Designing a nanobody against a Burkholderia Clp R domain-containing protein

Target, a Clp R domain-containing protein from Burkholderia: MMLVDLAPLMNRLNAYTRRALGKGIGQCVAYGQYEISVEHLLVNLLDDDQADIPLLLHGRNVDAALVRHAIRQSIETRRTGNVGRPAFSPLLYDLLQDAWLIASVNLNESCIRSGAIMLALVARWNYYSLGKYAPTLGKLDRNLMRREFRQIRDVSIEAHLHVCVAG

Starting nanobody: EVQLVESGGGLVQPGGSLRLSCAASGRTSSIDVMGWFRQAPGQEREFVALIVYWWNEADYSDSAKGRFTISRDNAKNTVYLQMNSLKPEDTGVYFCAAILLGPDPGVYWGQGTQVTVSS

Structure prediction before any mutation:
Amino acid sequence: MMLVDLAPLMNRLNAYTRRALGKGIGQCVAYGQYEISVEHLLVNLLDDDQADIPLLLHGRNVDAALVRHAIRQSIETRRTGNVGRPAFSPLLYDLLQDAWLIASVNLNESCIRSGAIMLALVARWNYYSLGKYAPTLGKLDRNLMRREFRQIRDVSIEAHLHVCVAG
Amino acid sequence: EVQLVESGGGLVQPGGSLRLSCAASGRTSSIDVMGWFRQAPGQEREFVALIVYWWNEADYSDSAKGRFTISRDNAKNTVYLQMNSLKPEDTGVYFCAAILLGPDPGVYWGQGTQVTVSS
């Protein structure tokens, strides 16, 4: 459900998260796919092992490479043949709204960092869980994940990305 | 809106090189990703390369890796594709694309420039 306008929401992304979304859109176009999905964003958020999500997964003894592989497989099964503009998934939009609420209200962050996106996925994993990667994420303890975020918050490459990329 | 104009295409022999240019105009400050795609007759558009502005990160298709280089000149709002070691299968119309996440999110395409690799 669209509670806020898309453009102002996009302007709350930190540089790492905005990079990942832009790259995911580019990949969706490259594959000729119809819908820009949570998977397109998440696979690119896993690119740097020193960013929030890989650090959180490591702290919870979840193999980030296995998660990345499962997400890629989910992307590869999607319908292709689109020669036009892909559409944003409703789930992707909902995820970014949830992540903004977590970042701003719970984490006192000025921008959406990828750790907030992971916390949103865990908080509502039944709503967001799709494809082969869902069982791995569905076993994460929400309370321990919040504590783990506090441990990695200052050592992540995202720790110093305080300026959101505004349009 | 963003407008894209490709140039630099032409006829080249196998093993040769070409440098494509994509000049962007309009709301260029909002561009997050620039990319190159190609389309041979009767085939679907194929990804070649992209560059992420905020991270200055390039990514390539398997067929482009090691032969093609994407780069940018922010002062000219222009993105380049240096294509070396060209093969007949590289023949097609090359399109520039801009991906925006700002006030008018979407993908914007240029008109294309023809690249022909033949002996």

The site centres on the target's helical stretch from A15 to A30, which mixes positively charged R18, R19 and K23 with a nonpolar surface around L21, G22, I25, G26 and V29. Target loop residues R85 to F88 lie alongside. Numbering is sequential along each chain and follows no antibody scheme. All structures and effects on binding described here are computed predictions, not laboratory measurements.

Each step alters the incumbent, the best design so far. Binder I99, in CDR3, rests against target I25. In the model, does I99Q tighten or loosen the complex?

It loosens it greatly, and no reliable binding arrangement emerges. A polar amide probably suits this nonpolar surface poorly.

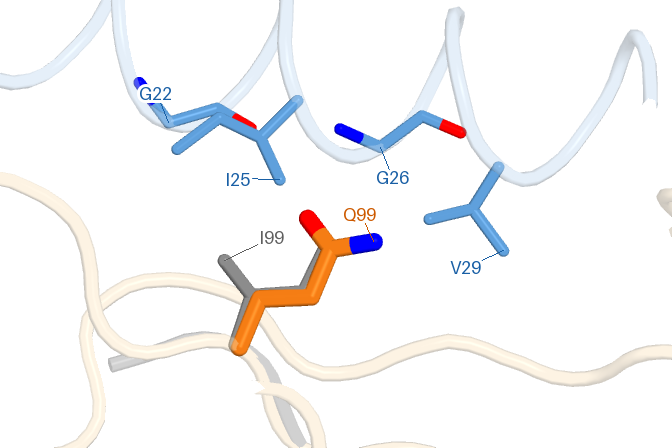
I99Q is overlaid on the earlier pose near target I25 and V29, with the old side chain gray, the new one orange and target residues blue. The close-ups each come from a single predicted structure, whose polar contacts are dashed; some don't hold up in repeat predictions, and the text doesn't count them.

Binder V52, in CDR2, contacts target R19. Does V52P gain or lose predicted affinity relative to the incumbent?

It loses affinity in the prediction, and its placement is uncertain. Proline restricts the backbone and lacks an amide hydrogen, which may distort CDR2.

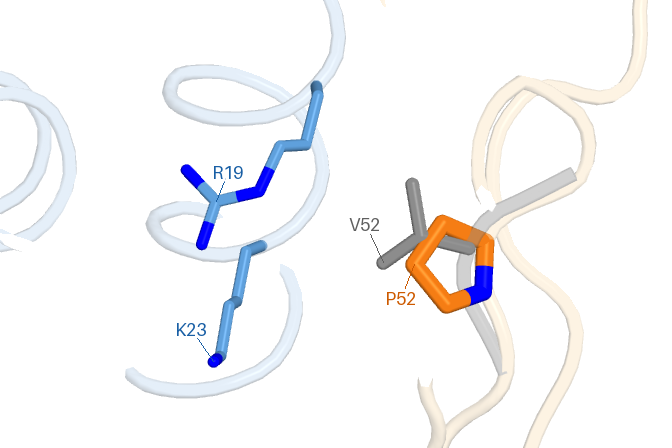
V52P is overlaid on the earlier pose beside target R19 and K23.

Binder D32, in CDR1, forms a salt bridge with target R18, while G102, in CDR3, grazes target A7 and R18. Is D32F with G102F predicted to be a better, worse or equivalent binder?

A worse one, with no dependable pose. Either the lost charge pair or the added bulk could be responsible; the step cannot separate the substitutions.

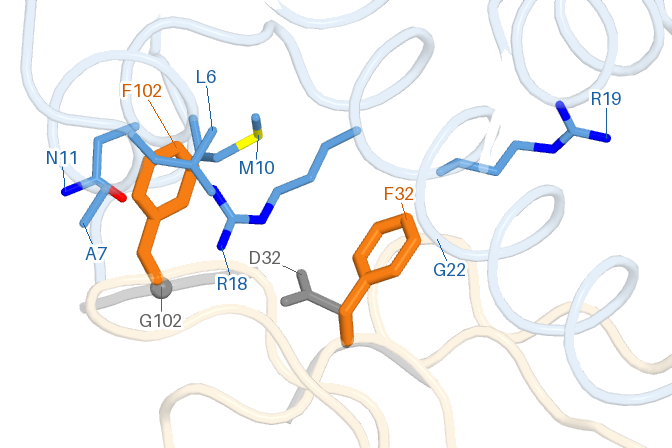
D32F and G102F are overlaid on the earlier pose near target A7, M10, R18 and R19.

Binder L101, in CDR3, nestles against target R18, L21 and I25. How does L101R compare with the incumbent in predicted affinity?

It falls far short and cannot be placed with confidence. Arginine likely brings an unwelcome positive charge into nonpolar surroundings beside target R18.

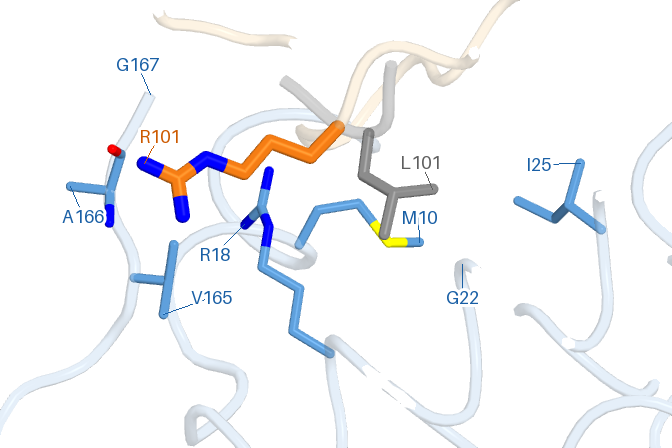
L101R is overlaid on the earlier pose near target M10, R18 and I25.

Binder S30, in CDR1, only brushes the target's terminal G167. Does S30R tighten or loosen the modelled complex?

Neither; it fares about the same, and the starting design stays. The arginine finds no consistent partner, suggesting a peripheral position.

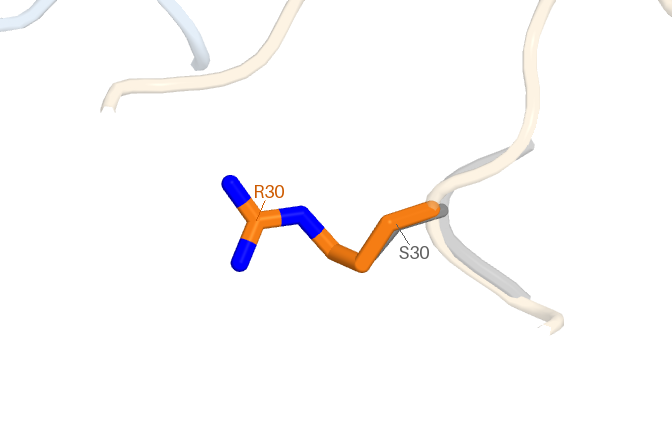
S30R is shown with the old binder overlaid on the new pose and no target residue near enough to draw.

Binder L101 still lies against target R18, L21 and I25. Does L101H gain or lose predicted affinity?

It loses a great deal, leaving no trustworthy pose. Histidine's flat, polar ring is probably a poor stand-in for leucine's branched hydrocarbon.

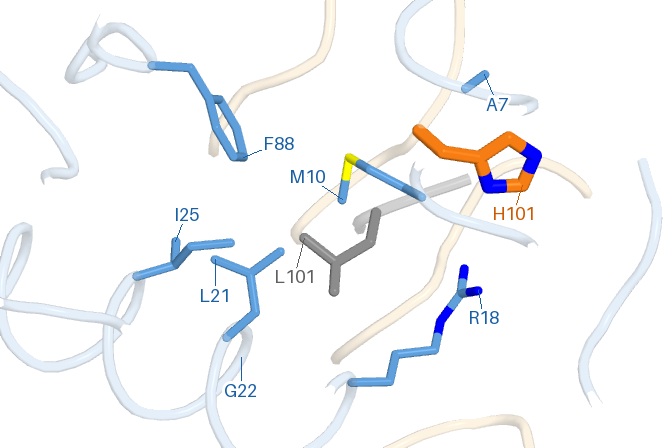
L101H is shown among target M10, R18, L21, I25 and F88.

In CDR3, binder I99 contacts target I25, and V107 skims target I25, V29 and R85. Should I99T with V107L give a better, worse or equivalent binder in the model?

A much worse one, of uncertain placement. Added polarity at 99 would echo I99Q, although V107L may contribute.

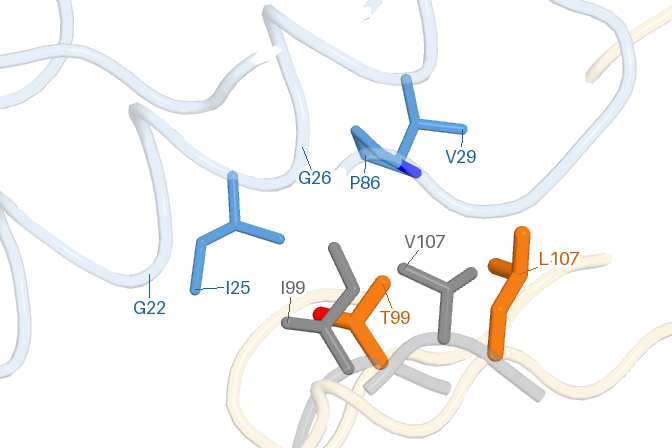
I99T and V107L are shown near target I25, V29 and P86.

L101G removes the binder side chain that meets target R18, L21 and I25. How does its expected affinity compare with the incumbent's?

It falls far below, with no convincing pose. Since glycine adds neither charge nor bulk, the leucine's packing itself seems to matter, though extra loop flexibility could also hurt.

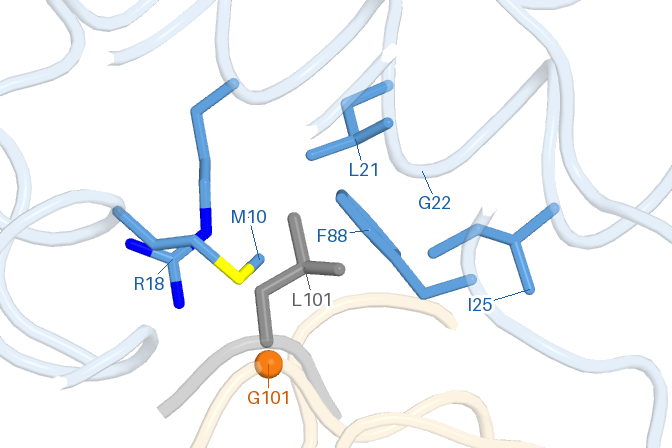
L101G is shown beside target R18, L21 and I25.

In CDR3, binder P105 contacts target L6 and makes a backbone hydrogen bond to target R85, which binder G106 lightly touches. Do P105T and G106W together tighten or loosen the modelled complex?

They tighten it, and both enter the incumbent. T105 only grazes target I25, I36, R85 and P86, and W106 grazes R85, while binder L101 gains contact with target M10. Such light contacts hardly explain the gain. The loop may settle differently, but neither substitution can be credited alone.

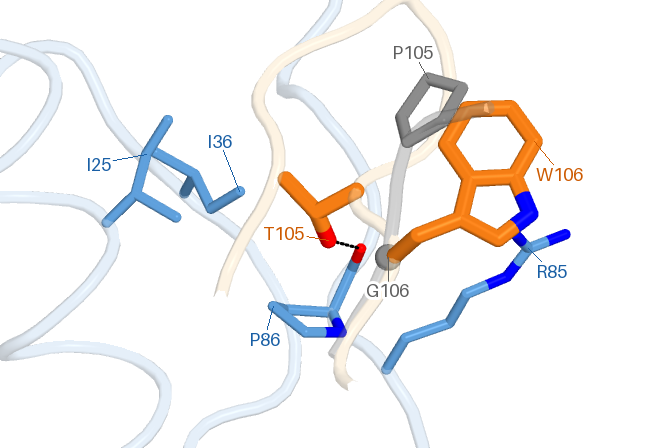
P105T and G106W are shown near target I25, I36, R85 and P86, with the old binder overlaid on the new pose.

Binder L50, in CDR2, covers target G26. Does L50E gain or lose predicted affinity against the new incumbent?

It loses heavily, and no reliable complex is found. Glycine leaves the helix surface open to close packing, and burying a carboxylate there is probably costly.

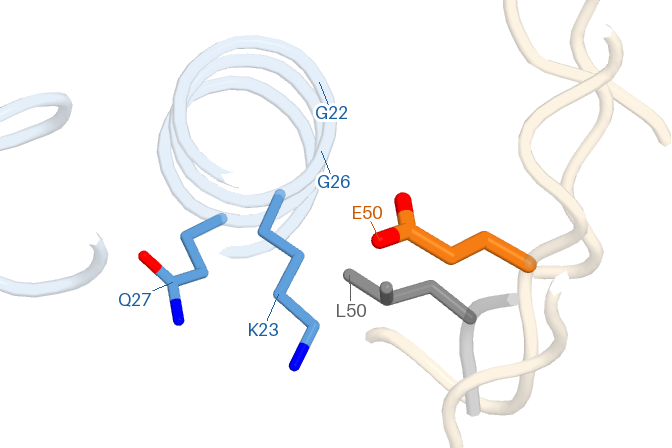
L50E is shown near target G22, K23, G26 and Q27.

Binder T105 sits loosely by target I25, I36, R85 and P86. Does T105I make a better, worse or equivalent predicted binder?

A better one, and it is carried forward. I105 fits against target I25, I36, P86 and F88 and makes a backbone hydrogen bond to R85. Elsewhere, binder E57 gains packing against target K23. Isoleucine keeps threonine's branching but is larger and lacks the hydroxyl, so it likely fills this hydrophobic patch better.

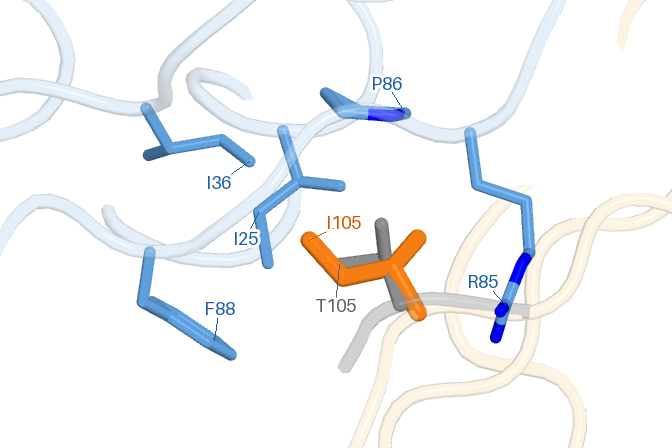
T105I is shown among target I25, I36, R85, P86 and F88.

In this incumbent, binder W54 of CDR2 contacts target V165, and binder I99 now leans on target V29. How does W54E with I99S compare in predicted affinity?

It falls far short, without a dependable pose. A small polar residue at 99 fits the earlier losses, but the role of W54E remains unresolved.

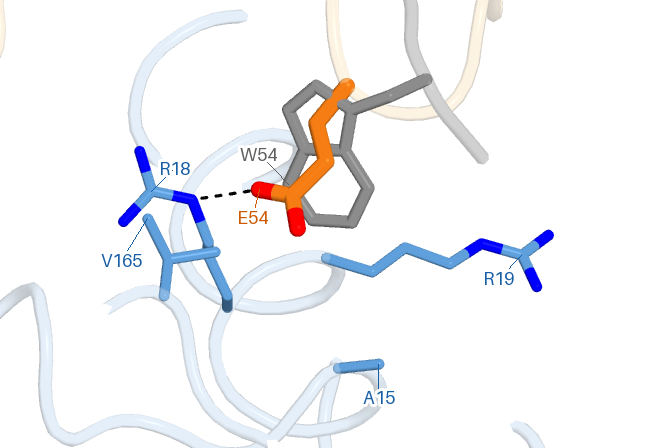
W54E, one of the two substitutions, is shown near target A15, R18, R19 and V165.

Binder V52 now rests on target K23. In this setting, does V52P tighten or loosen the modelled complex?

It loosens it greatly. P52 contacts target R19 and K23, but binder E57 loses its salt bridge and packing with K23. Binder I99 shifts from target V29 to I25, and framework F37 picks up target V29. Proline may reshape CDR2 enough to disturb the wider interface.

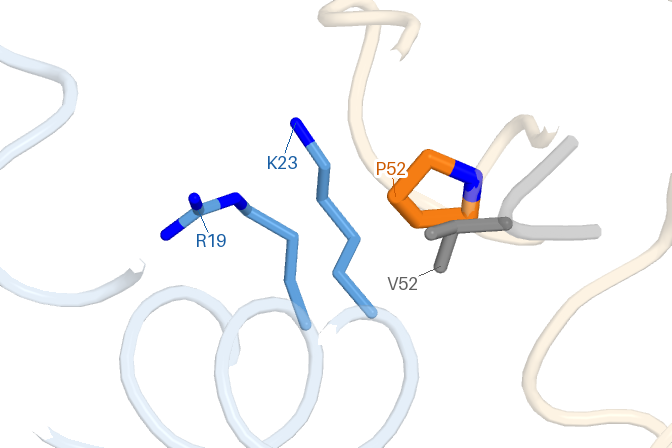
V52P is shown beside target R19 and K23.

Binder I99 meets target V29, while binder L101 meets target M10, I25 and F88. Does I99N with L101N gain or lose computed affinity?

It loses severely, and its placement is unclear. Two polar amides probably cannot replace the hydrophobic packing, consistent with the single substitutions at both positions.

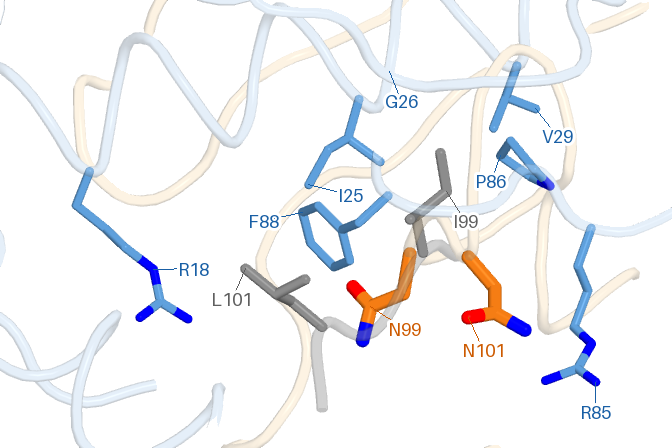
I99N and L101N are overlaid on the earlier pose near target R18, I25, V29 and F88.

Binder W54 still lies against target V165. Is W54I predicted to give a better, worse or equivalent binder?

A better one, which becomes the incumbent. I54 keeps target V165 and adds A15, R18 and R19. The smaller, branched side chain may sit closer to the helix, against the hydrocarbon stems of the arginines.

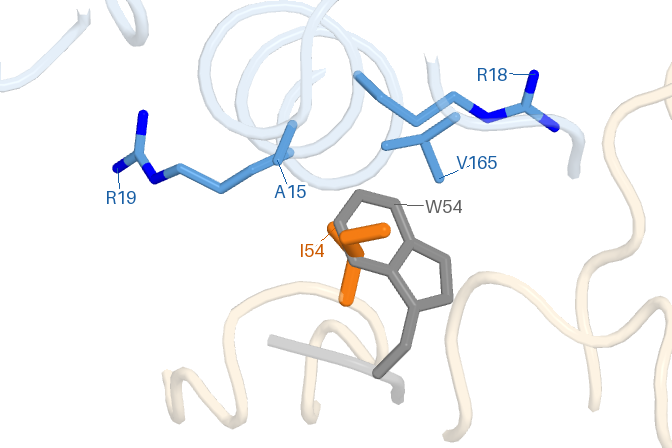
W54I is shown among target A15, R18, R19 and V165.

The best design overall carries W54I, P105I (by way of threonine) and G106W. It is predicted to bind far better than the starting nanobody, and its interface is modelled with confidence.

Final nanobody: EVQLVESGGGLVQPGGSLRLSCAASGRTSSIDVMGWFRQAPGQEREFVALIVYIWNEADYSDSAKGRFTISRDNAKNTVYLQMNSLKPEDTGVYFCAAILLGPDIWVYWGQGTQVTVSS

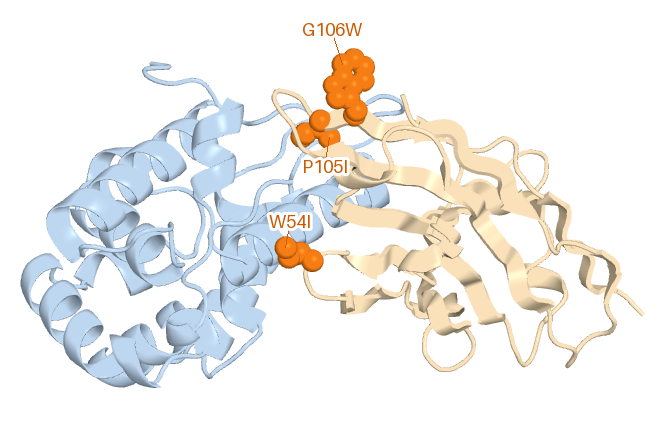
The final complex shows the target in pale blue and the binder in pale orange, with side chains that differ from the start as orange spheres.

The predictions favor branched hydrophobic side chains in CDR3: I99 against target V29, L101 among target M10, R18, L21, I25 and F88, and I105 against target I25, I36, P86 and F88. Binder W106 ends up against target R85, though its own contribution is never isolated. In CDR2, they favor leucine at 50 over target G26, valine at 52, and isoleucine rather than tryptophan at 54. Binder D32 pairs with target R18, and E57 with target R19 and K23, so acidic residues look suitable there, although neither is changed alone.

The predictions argue against polar or charged replacements at binder 99 and 101, glycine at 101, glutamate at 50, proline at 52, and the pair of phenylalanines at 32 and 102. Arginine at 30 brings no clear benefit. In the model, this target wants close nonpolar packing along its helix and the adjoining loops, with acidic partners for its basic side chains.